The starting design was an 80-residue helical minibinder against a Sel1 repeat family protein from Psychrobacter.

Target sequence: MAQASLGSGYSLGRDGLSKDKVKSFYWFNKAAEQGHASSQYLTGFNYRDGSGVRQDYQKALYWLKKSSDQRYAPAQFSLGIMYSMGEGVRQNKSTAKEWFGKACDNGAQEGCNSYRRLNEQGY

Starting binder sequence: SAEKQAKKDIEKIKKLFEKLAKKVKDEKDYKKAKKKVQKFLDKILDKVDDEKAELEILLGFSYLTVVFDEWYITEVKDNN

Co-folded model of the target and the binder:
């Protein structure tokens, strides 16, 4: 809510705020700790990329999993990517396909497309 | 490399979202902004041959969309 708003403001440079990745991450992380699924996704993604925080695949997986447990499709898609590429986990395209399927089921078209591609490749 | 080009493409998408956020005052502007970014994404993806690069671009687009949507909901929609 207010914490996620500050995170977005620092990311976009809006509402009287200058762009600042570190402050953006700080406020997204605060909102993630409060259980906000979108902020858990954003926090996990920032750990994956090292945006505003030192890159850390294990922390990325932790926060993305918490977001995905709330059926947040962008987090489910991101987990699919991490398994597809072996980021913080052993690469496993069959597991990636399962995550893409979940993202598809929860409304992410890119999850549907990625599921289909892996299915056609025999996974 | 395809990975470096993908990061450049994501940065272009980010800058487009930032530009459009300055112009969004209501739901009509918000929907128009989302359509403009989608069209830009489609043009980028038409030129991408590498599967990993495509997935990176889609991942970056997803992140930036969520940031933009959260901003819109809390700073535009909820303030009206």

All structures and outcomes here were model predictions, and none was tested experimentally.

Binder helix 3 lay along the target. At its middle, Leu58, Leu59, Tyr63 and Val66 met a hydrophobic surface that included target Tyr41, Leu42, Phe45 and Phe77. Toward one end, binder Glu54 and Glu56 paired with target Arg117 and Arg48; toward the other, binder Trp71 rested against target Leu12 and Arg14. Helix 1 added a salt bridge from Glu18 to target Lys19.

## Candidate 1: L59M

Predicted affinity after L59M stood about level with that of the starting design, which remained the baseline. Methionine touched the same target residues as leucine: Phe45, Arg48, Ser78 and Ile81. A flexible hydrophobic chain of similar size apparently fitted equally well.

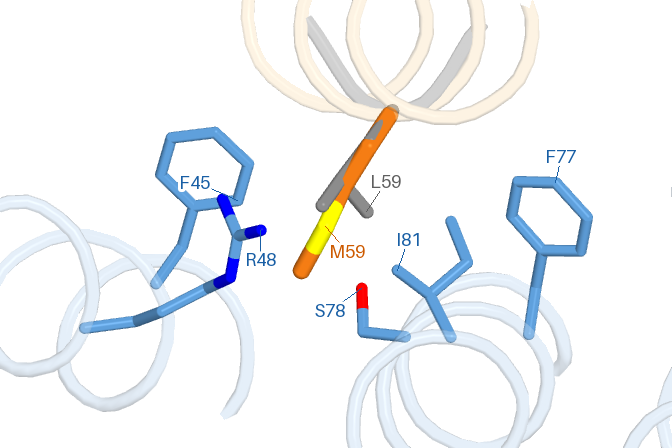
L59M beside target Phe45, Arg48 and Ile81, with the old side chain gray, the new one orange and target residues blue. Dashes in these pictures mark polar contacts in a single prediction; only those that persist from model to model count as bonds in the text.

## Candidate 2: S62I

Under S62I, interaction with the target was predicted to be favoured. Midway along helix 3, serine had hydrogen-bonded to target Tyr41; isoleucine instead lay against target Pro74, Phe77 and Glu110. Covering the proline and phenylalanine rings was plausibly worth more than the polar bond. S62I entered the baseline.

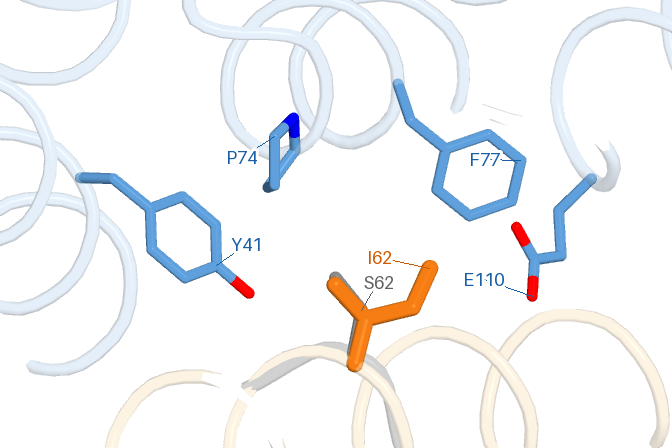
S62I with target Tyr41, Pro74, Phe77 and Glu110.

## Candidate 3: K52R and E56D

Following K52R and E56D, the binder was expected to bind more weakly. Early in helix 3, Arg52 gained a salt bridge to target Glu87, but Asp56 lost glutamate's bridge to target Arg48 and only grazed target Met85. Aspartate may have been too short, although neither mutation was tried alone.

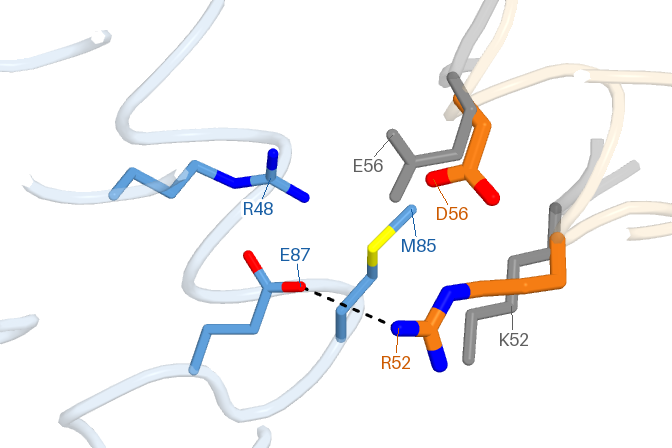
K52R and E56D near target Arg48, Met85 and Glu87.

## Candidate 4: E56Q and Y63N

E56Q with Y63N probably impaired binding, according to the model. Neutral Gln56 gave up the salt bridge to target Arg48. Binder Asn63 kept a backbone hydrogen bond with target Tyr41 and contact with Phe45, but lost tyrosine's packing against target Tyr41, Leu42 and Asn46, and its bond to Asn46. Either the missing charge or the missing ring could have been responsible.

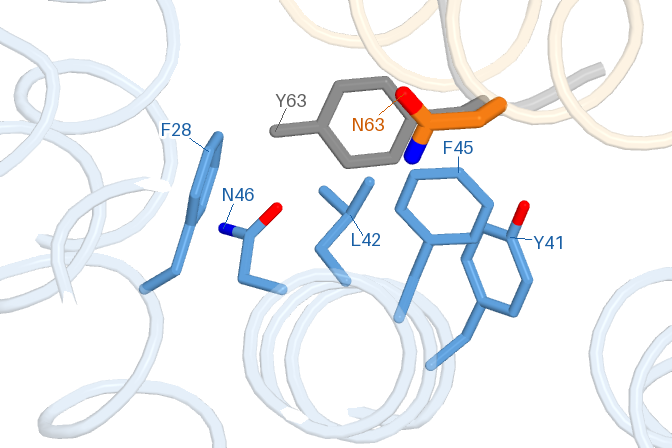
Y63N among target Tyr41, Leu42, Phe45 and Asn46.

## Candidate 5: K14Y

The K14Y variant showed computed binding on par with the baseline and was not kept. On helix 1, lysine had only skimmed target Ser11 and Lys21, whereas tyrosine hydrogen-bonded to the Ser11 backbone. Losses elsewhere, including binder Ala21 against target Arg14, may have offset that gain.

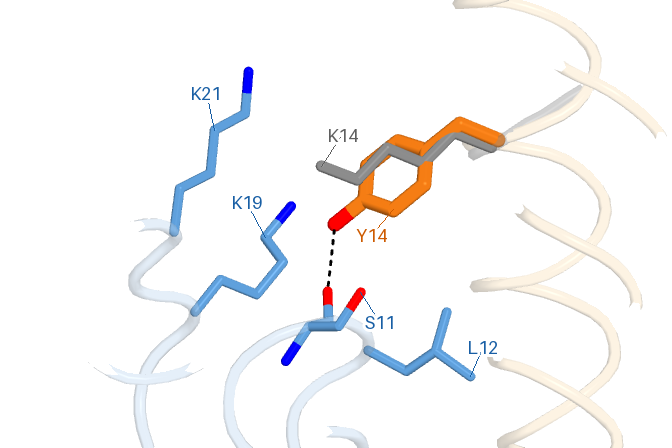
K14Y near target Ser11, Leu12, Lys19 and Lys21.

## Candidate 6: K39E and Y63F

With K39E and Y63F, modelled affinity seemed far lower than the baseline's. Position 39, on helix 2, made no lasting contact with either side chain. Binder Phe63 still met target Leu42 and Phe45, but lost packing against Tyr41 and all contact with Asn46. The binder also moved on the target, and its Glu18 bridge to target Lys19 broke. The cost could not be assigned to either mutation.

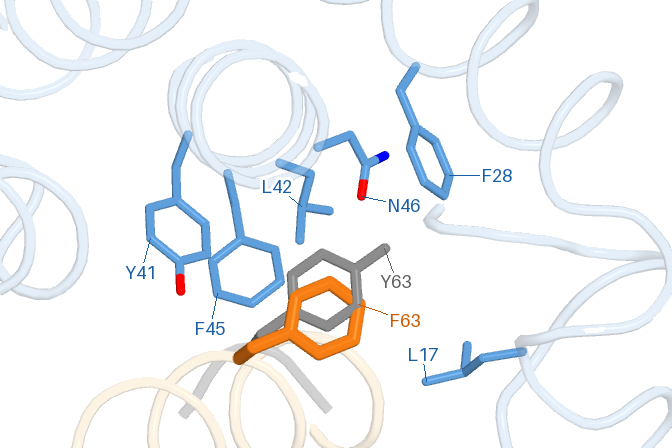
Y63F with target Tyr41, Leu42, Phe45 and Asn46.

## Candidate 7: E18R and L59Y

Predicted affinity after E18R and L59Y stood far below that of the baseline. Reversing the charge at binder position 18 removed its salt bridge to target Lys19 and its contact with target Leu12. Binder Tyr59 kept most of leucine's partners but lost target Phe77, while nearby binder Tyr63 let go of target Asn46. Charge repulsion and crowding were both plausible causes.

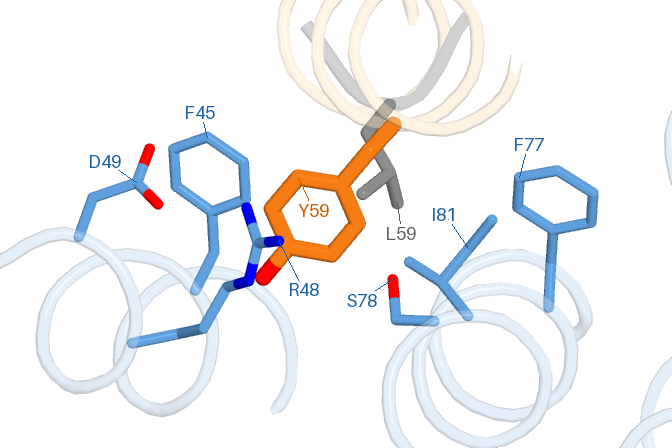
L59Y beside target Phe45, Arg48, Phe77 and Ile81.

## Candidate 8: A21L and E51D

Under A21L and E51D, the modelled interaction was disfavoured. Ala21 on helix 1 had touched target Arg14, and Glu51 on helix 3 had formed a salt bridge with target Arg117. Neither replacement held a stable contact. Leucine's extra bulk bought no packing, and aspartate perhaps lacked the reach for the arginine.

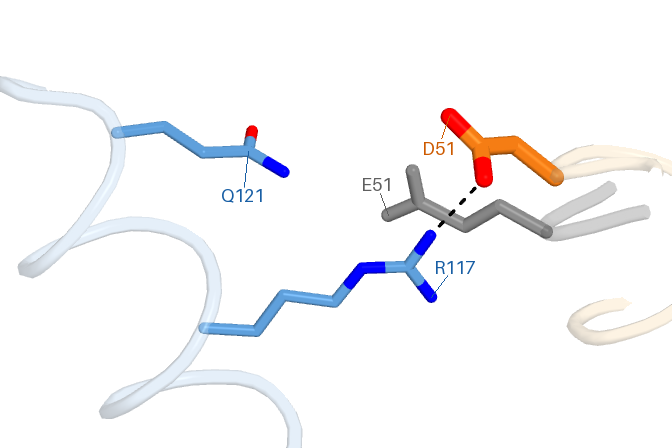
E51D near target Arg117 and Gln121.

## Candidate 9: T74V

Following T74V, the binder was predicted to bind about as strongly as before, and the baseline stayed. Late in helix 3, threonine had touched target Met1 and Ser5; the similarly shaped valine kept only Ser5. The hydroxyl appeared to matter little at this edge.

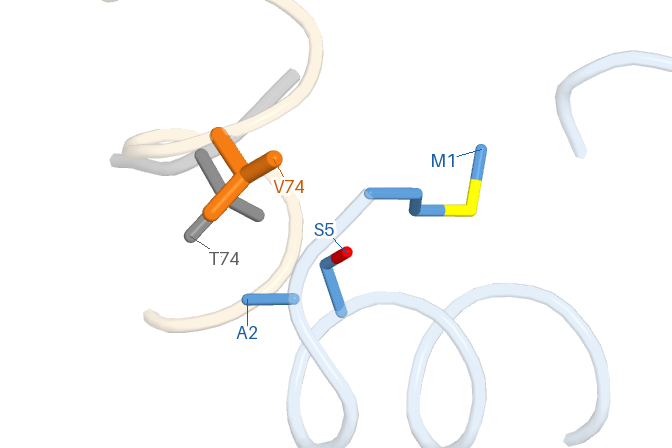
T74V beside target Met1, Ala2 and Ser5.

## Candidate 10: I62F

I62F likely impaired binding, as computed. Phenylalanine retained isoleucine's contacts with target Pro74, Phe77 and Glu110 and added Ala108. Elsewhere, however, binder Glu51 lost its bridge to target Arg117, and helix 1 lost packing against target Arg14 and Lys19. The larger ring may have fitted locally at the expense of the binder's overall seating.

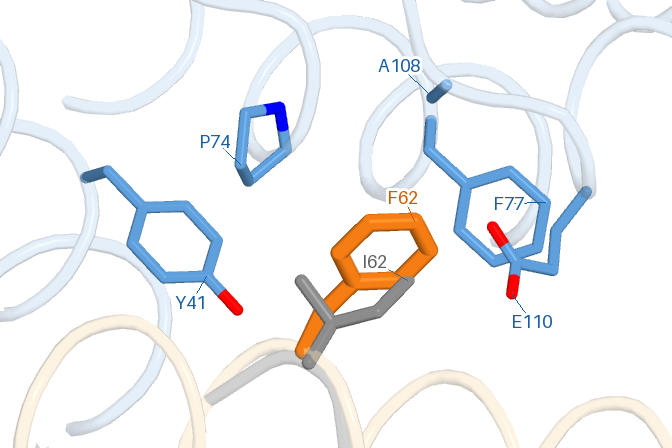
I62F with target Pro74, Phe77, Ala108 and Glu110.

## Candidate 11: K14W and V66W

The variant carrying K14W and V66W showed much weaker predicted binding than the baseline. Binder Trp14 hardly reached target Leu12. Where binder Val66 had sat against target Tyr41 and Leu42, tryptophan also met Phe28 and Ser38 and hydrogen-bonded to Tyr72. Yet the binder was displaced, and its Glu18 parted from target Leu12 and Lys19. An oversized residue at 66 was a plausible cause, though not an isolated one.

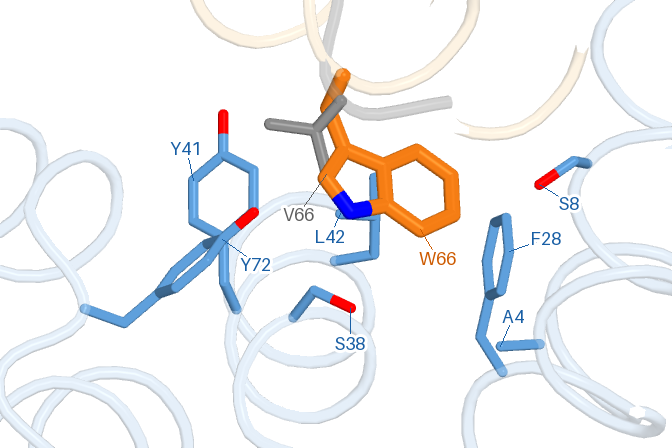
V66W among target Phe28, Ser38, Tyr41, Leu42 and Tyr72.

## Candidate 12: E75D

The computed affinity of E75D seemed about the same as the baseline's, so glutamate stayed. Both acids, near the end of helix 3, hydrogen-bonded to target Ser5 and sat close to the negative target Asp15. Shortening the side chain left both the bond and the charge mismatch in place.

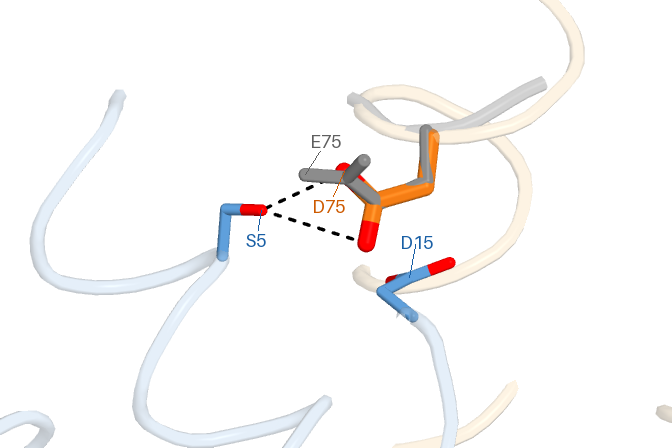
E75D beside target Ser5 and Asp15.

## Candidate 13: L55N

Modelled affinity after L55N stood far below that of the baseline. Asparagine, on helix 3, still touched target Ile81 and Met85, as leucine had. The difference was probably chemical: an amide pressed against nonpolar side chains sheds water without gaining hydrogen bonds in return. Binder Glu56 also came close to the like-charged target Asp49.

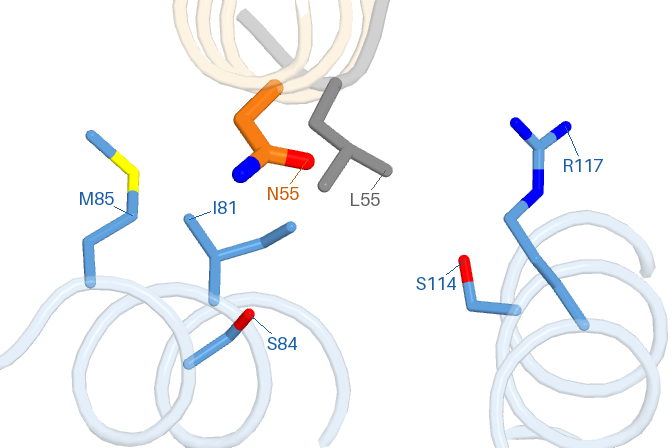
L55N with target Ile81, Ser84 and Met85.

## Candidate 14: Y63F and T74Q

Under Y63F and T74Q, interaction was predicted to be strongly disfavoured. Binder Gln74 kept threonine's contacts with target Met1 and Ser5. Binder Phe63 again lost target Asn46 and packing against target Tyr41, while binder Glu51 switched its salt bridge from target Arg117 to Lys93. Poorer seating of the ring may have contributed, but the paired mutations left this unresolved.

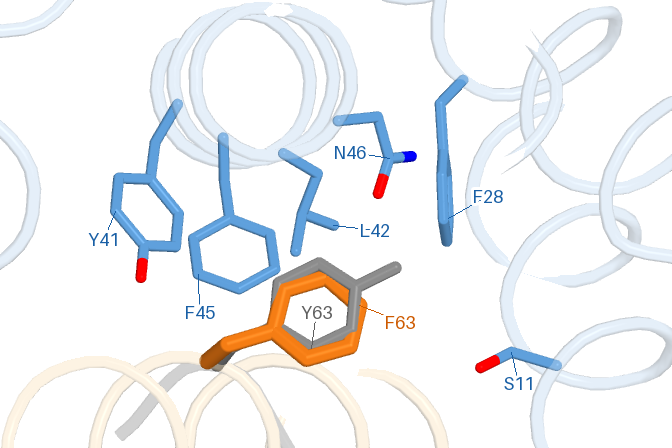
Y63F near target Phe28, Tyr41, Leu42, Phe45 and Asn46.

## Candidate 15: V66A

Following V66A, the binder bound more weakly in the model. Alanine kept valine's contact with target Tyr41 but no longer reached Leu42, and binder Glu18 lost its bridge to target Lys19. Together with the tryptophan candidate, this suggested that the site suited a medium-sized hydrophobic residue.

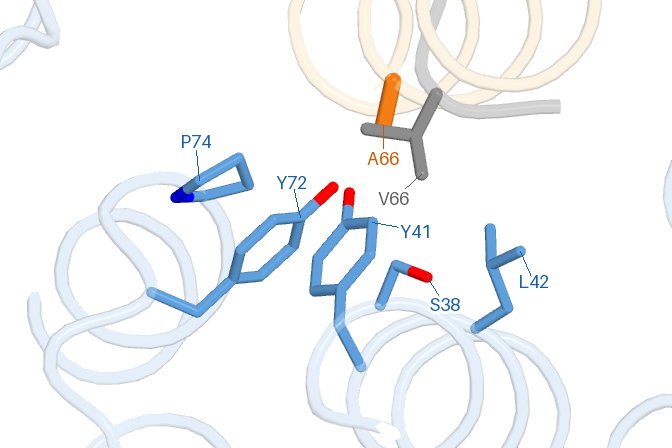
V66A beside target Tyr41, Leu42 and Tyr72.

## Candidate 16: Y63R

Y63R was predicted to impair binding. Arginine preserved the backbone hydrogen bond with target Tyr41, but packed only against target Phe45 and made no bond to Asn46. A flexible, charged chain seemed a poor substitute for a ring on this largely hydrophobic patch.

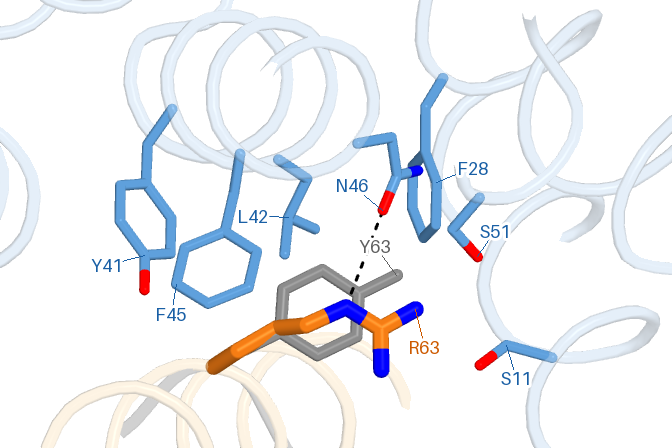
Y63R among target Tyr41, Leu42, Phe45 and Asn46.

## Candidate 17: K14E

The K14E variant showed stronger predicted binding than the baseline. Lysine had made only glancing contact with target Ser11 and Lys21, while glutamate formed a salt bridge with target Lys19. Complementing this positive patch probably supplied what neutral tyrosine had not. K14E joined S62I in the baseline.

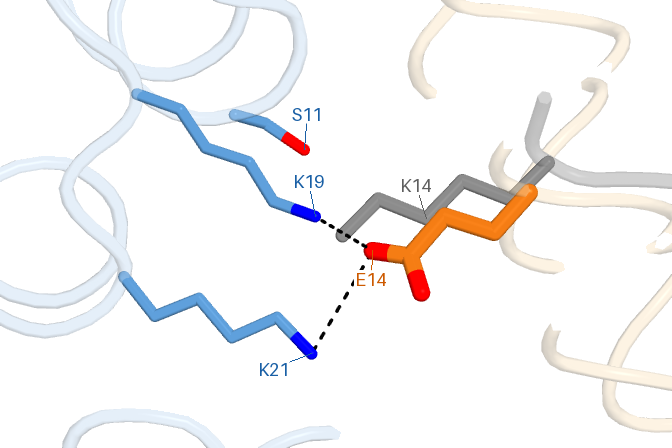
K14E with target Ser11, Lys19 and Lys21.

## Candidate 18: L59G and T74G

With L59G and T74G, computed affinity seemed higher than the baseline's. Binder Leu59 had lain against target Phe45, Phe77, Ser78 and Ile81, and binder Thr74 against target Ser5; the glycines scarcely met the target. Binder Val66 gained contact with target Pro74, binder Val67 a backbone hydrogen bond with target Ser8, and binder Glu51 a bridge to target Lys93.

Removing bulk may have let helix 3 settle differently, but the contacts did not clearly explain the gain, especially as glycine tends to destabilise helices. Both mutations entered the baseline, their separate effects unknown.

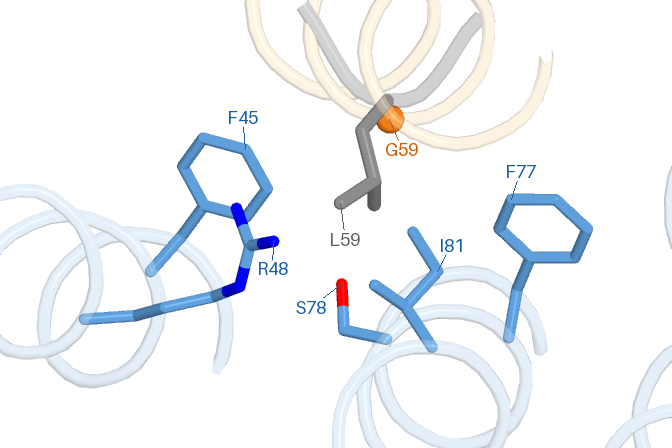
L59G near target Phe45, Phe77, Ser78 and Ile81.

## Candidate 19: Y63F

Predicted affinity after Y63F alone stood about level with that of the baseline, so tyrosine stayed. Phenylalanine lost the hydrogen bond to target Asn46, but this time remained against target Tyr41, Leu42, Phe45 and Asn46. Ring packing thus appeared to matter more than the hydroxyl. The earlier losses with Y63F could have reflected the accompanying mutations or the different baseline.

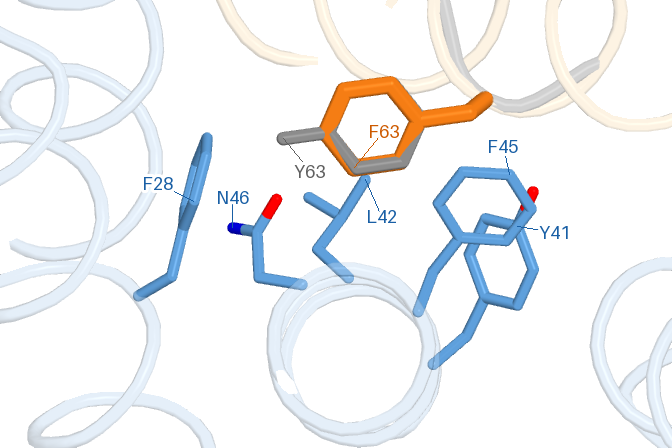
Y63F beside target Tyr41, Leu42, Phe45 and Asn46.

## The resulting design

The best design was candidate 18, which carried K14E, L59G, S62I and T74G. It was predicted to bind far better than the starting design, with a confidently modelled interface.

Final binder sequence: SAEKQAKKDIEKIEKLFEKLAKKVKDEKDYKKAKKKVQKFLDKILDKVDDEKAELEILGGFIYLTVVFDEWYIGEVKDNN

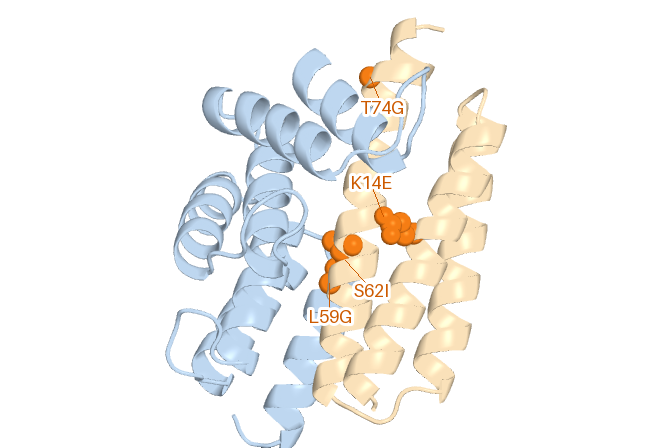
The final complex, with the target pale blue, the binder pale orange and the side chains that differ from the start as orange spheres.

The predictions favoured a hydrophobic face of well-matched size on binder helix 3: leucine at 55 against target Met85, isoleucine at 62 against target Pro74 and Phe77, an aromatic ring at 63 across target Tyr41, Leu42 and Phe45, and valine at 66. Glycines at 59 and 74 were favoured as a pair. Around this core, the preferred design offered glutamates to the target's basic residues: binder positions 14 and 18 to Lys19, 51 to Lys93, 54 to Arg117 and 56 to Arg48.

Single mutations argued against a polar residue at binder position 55, a large ring at 62, arginine at 63 and alanine at 66. Paired mutations argued, less certainly, against bulky aromatics at 59 or 66, and against shortening, neutralising or reversing the salt-bridging glutamates. Overall, the predictions favoured fit and complementary charge over simply adding contacts.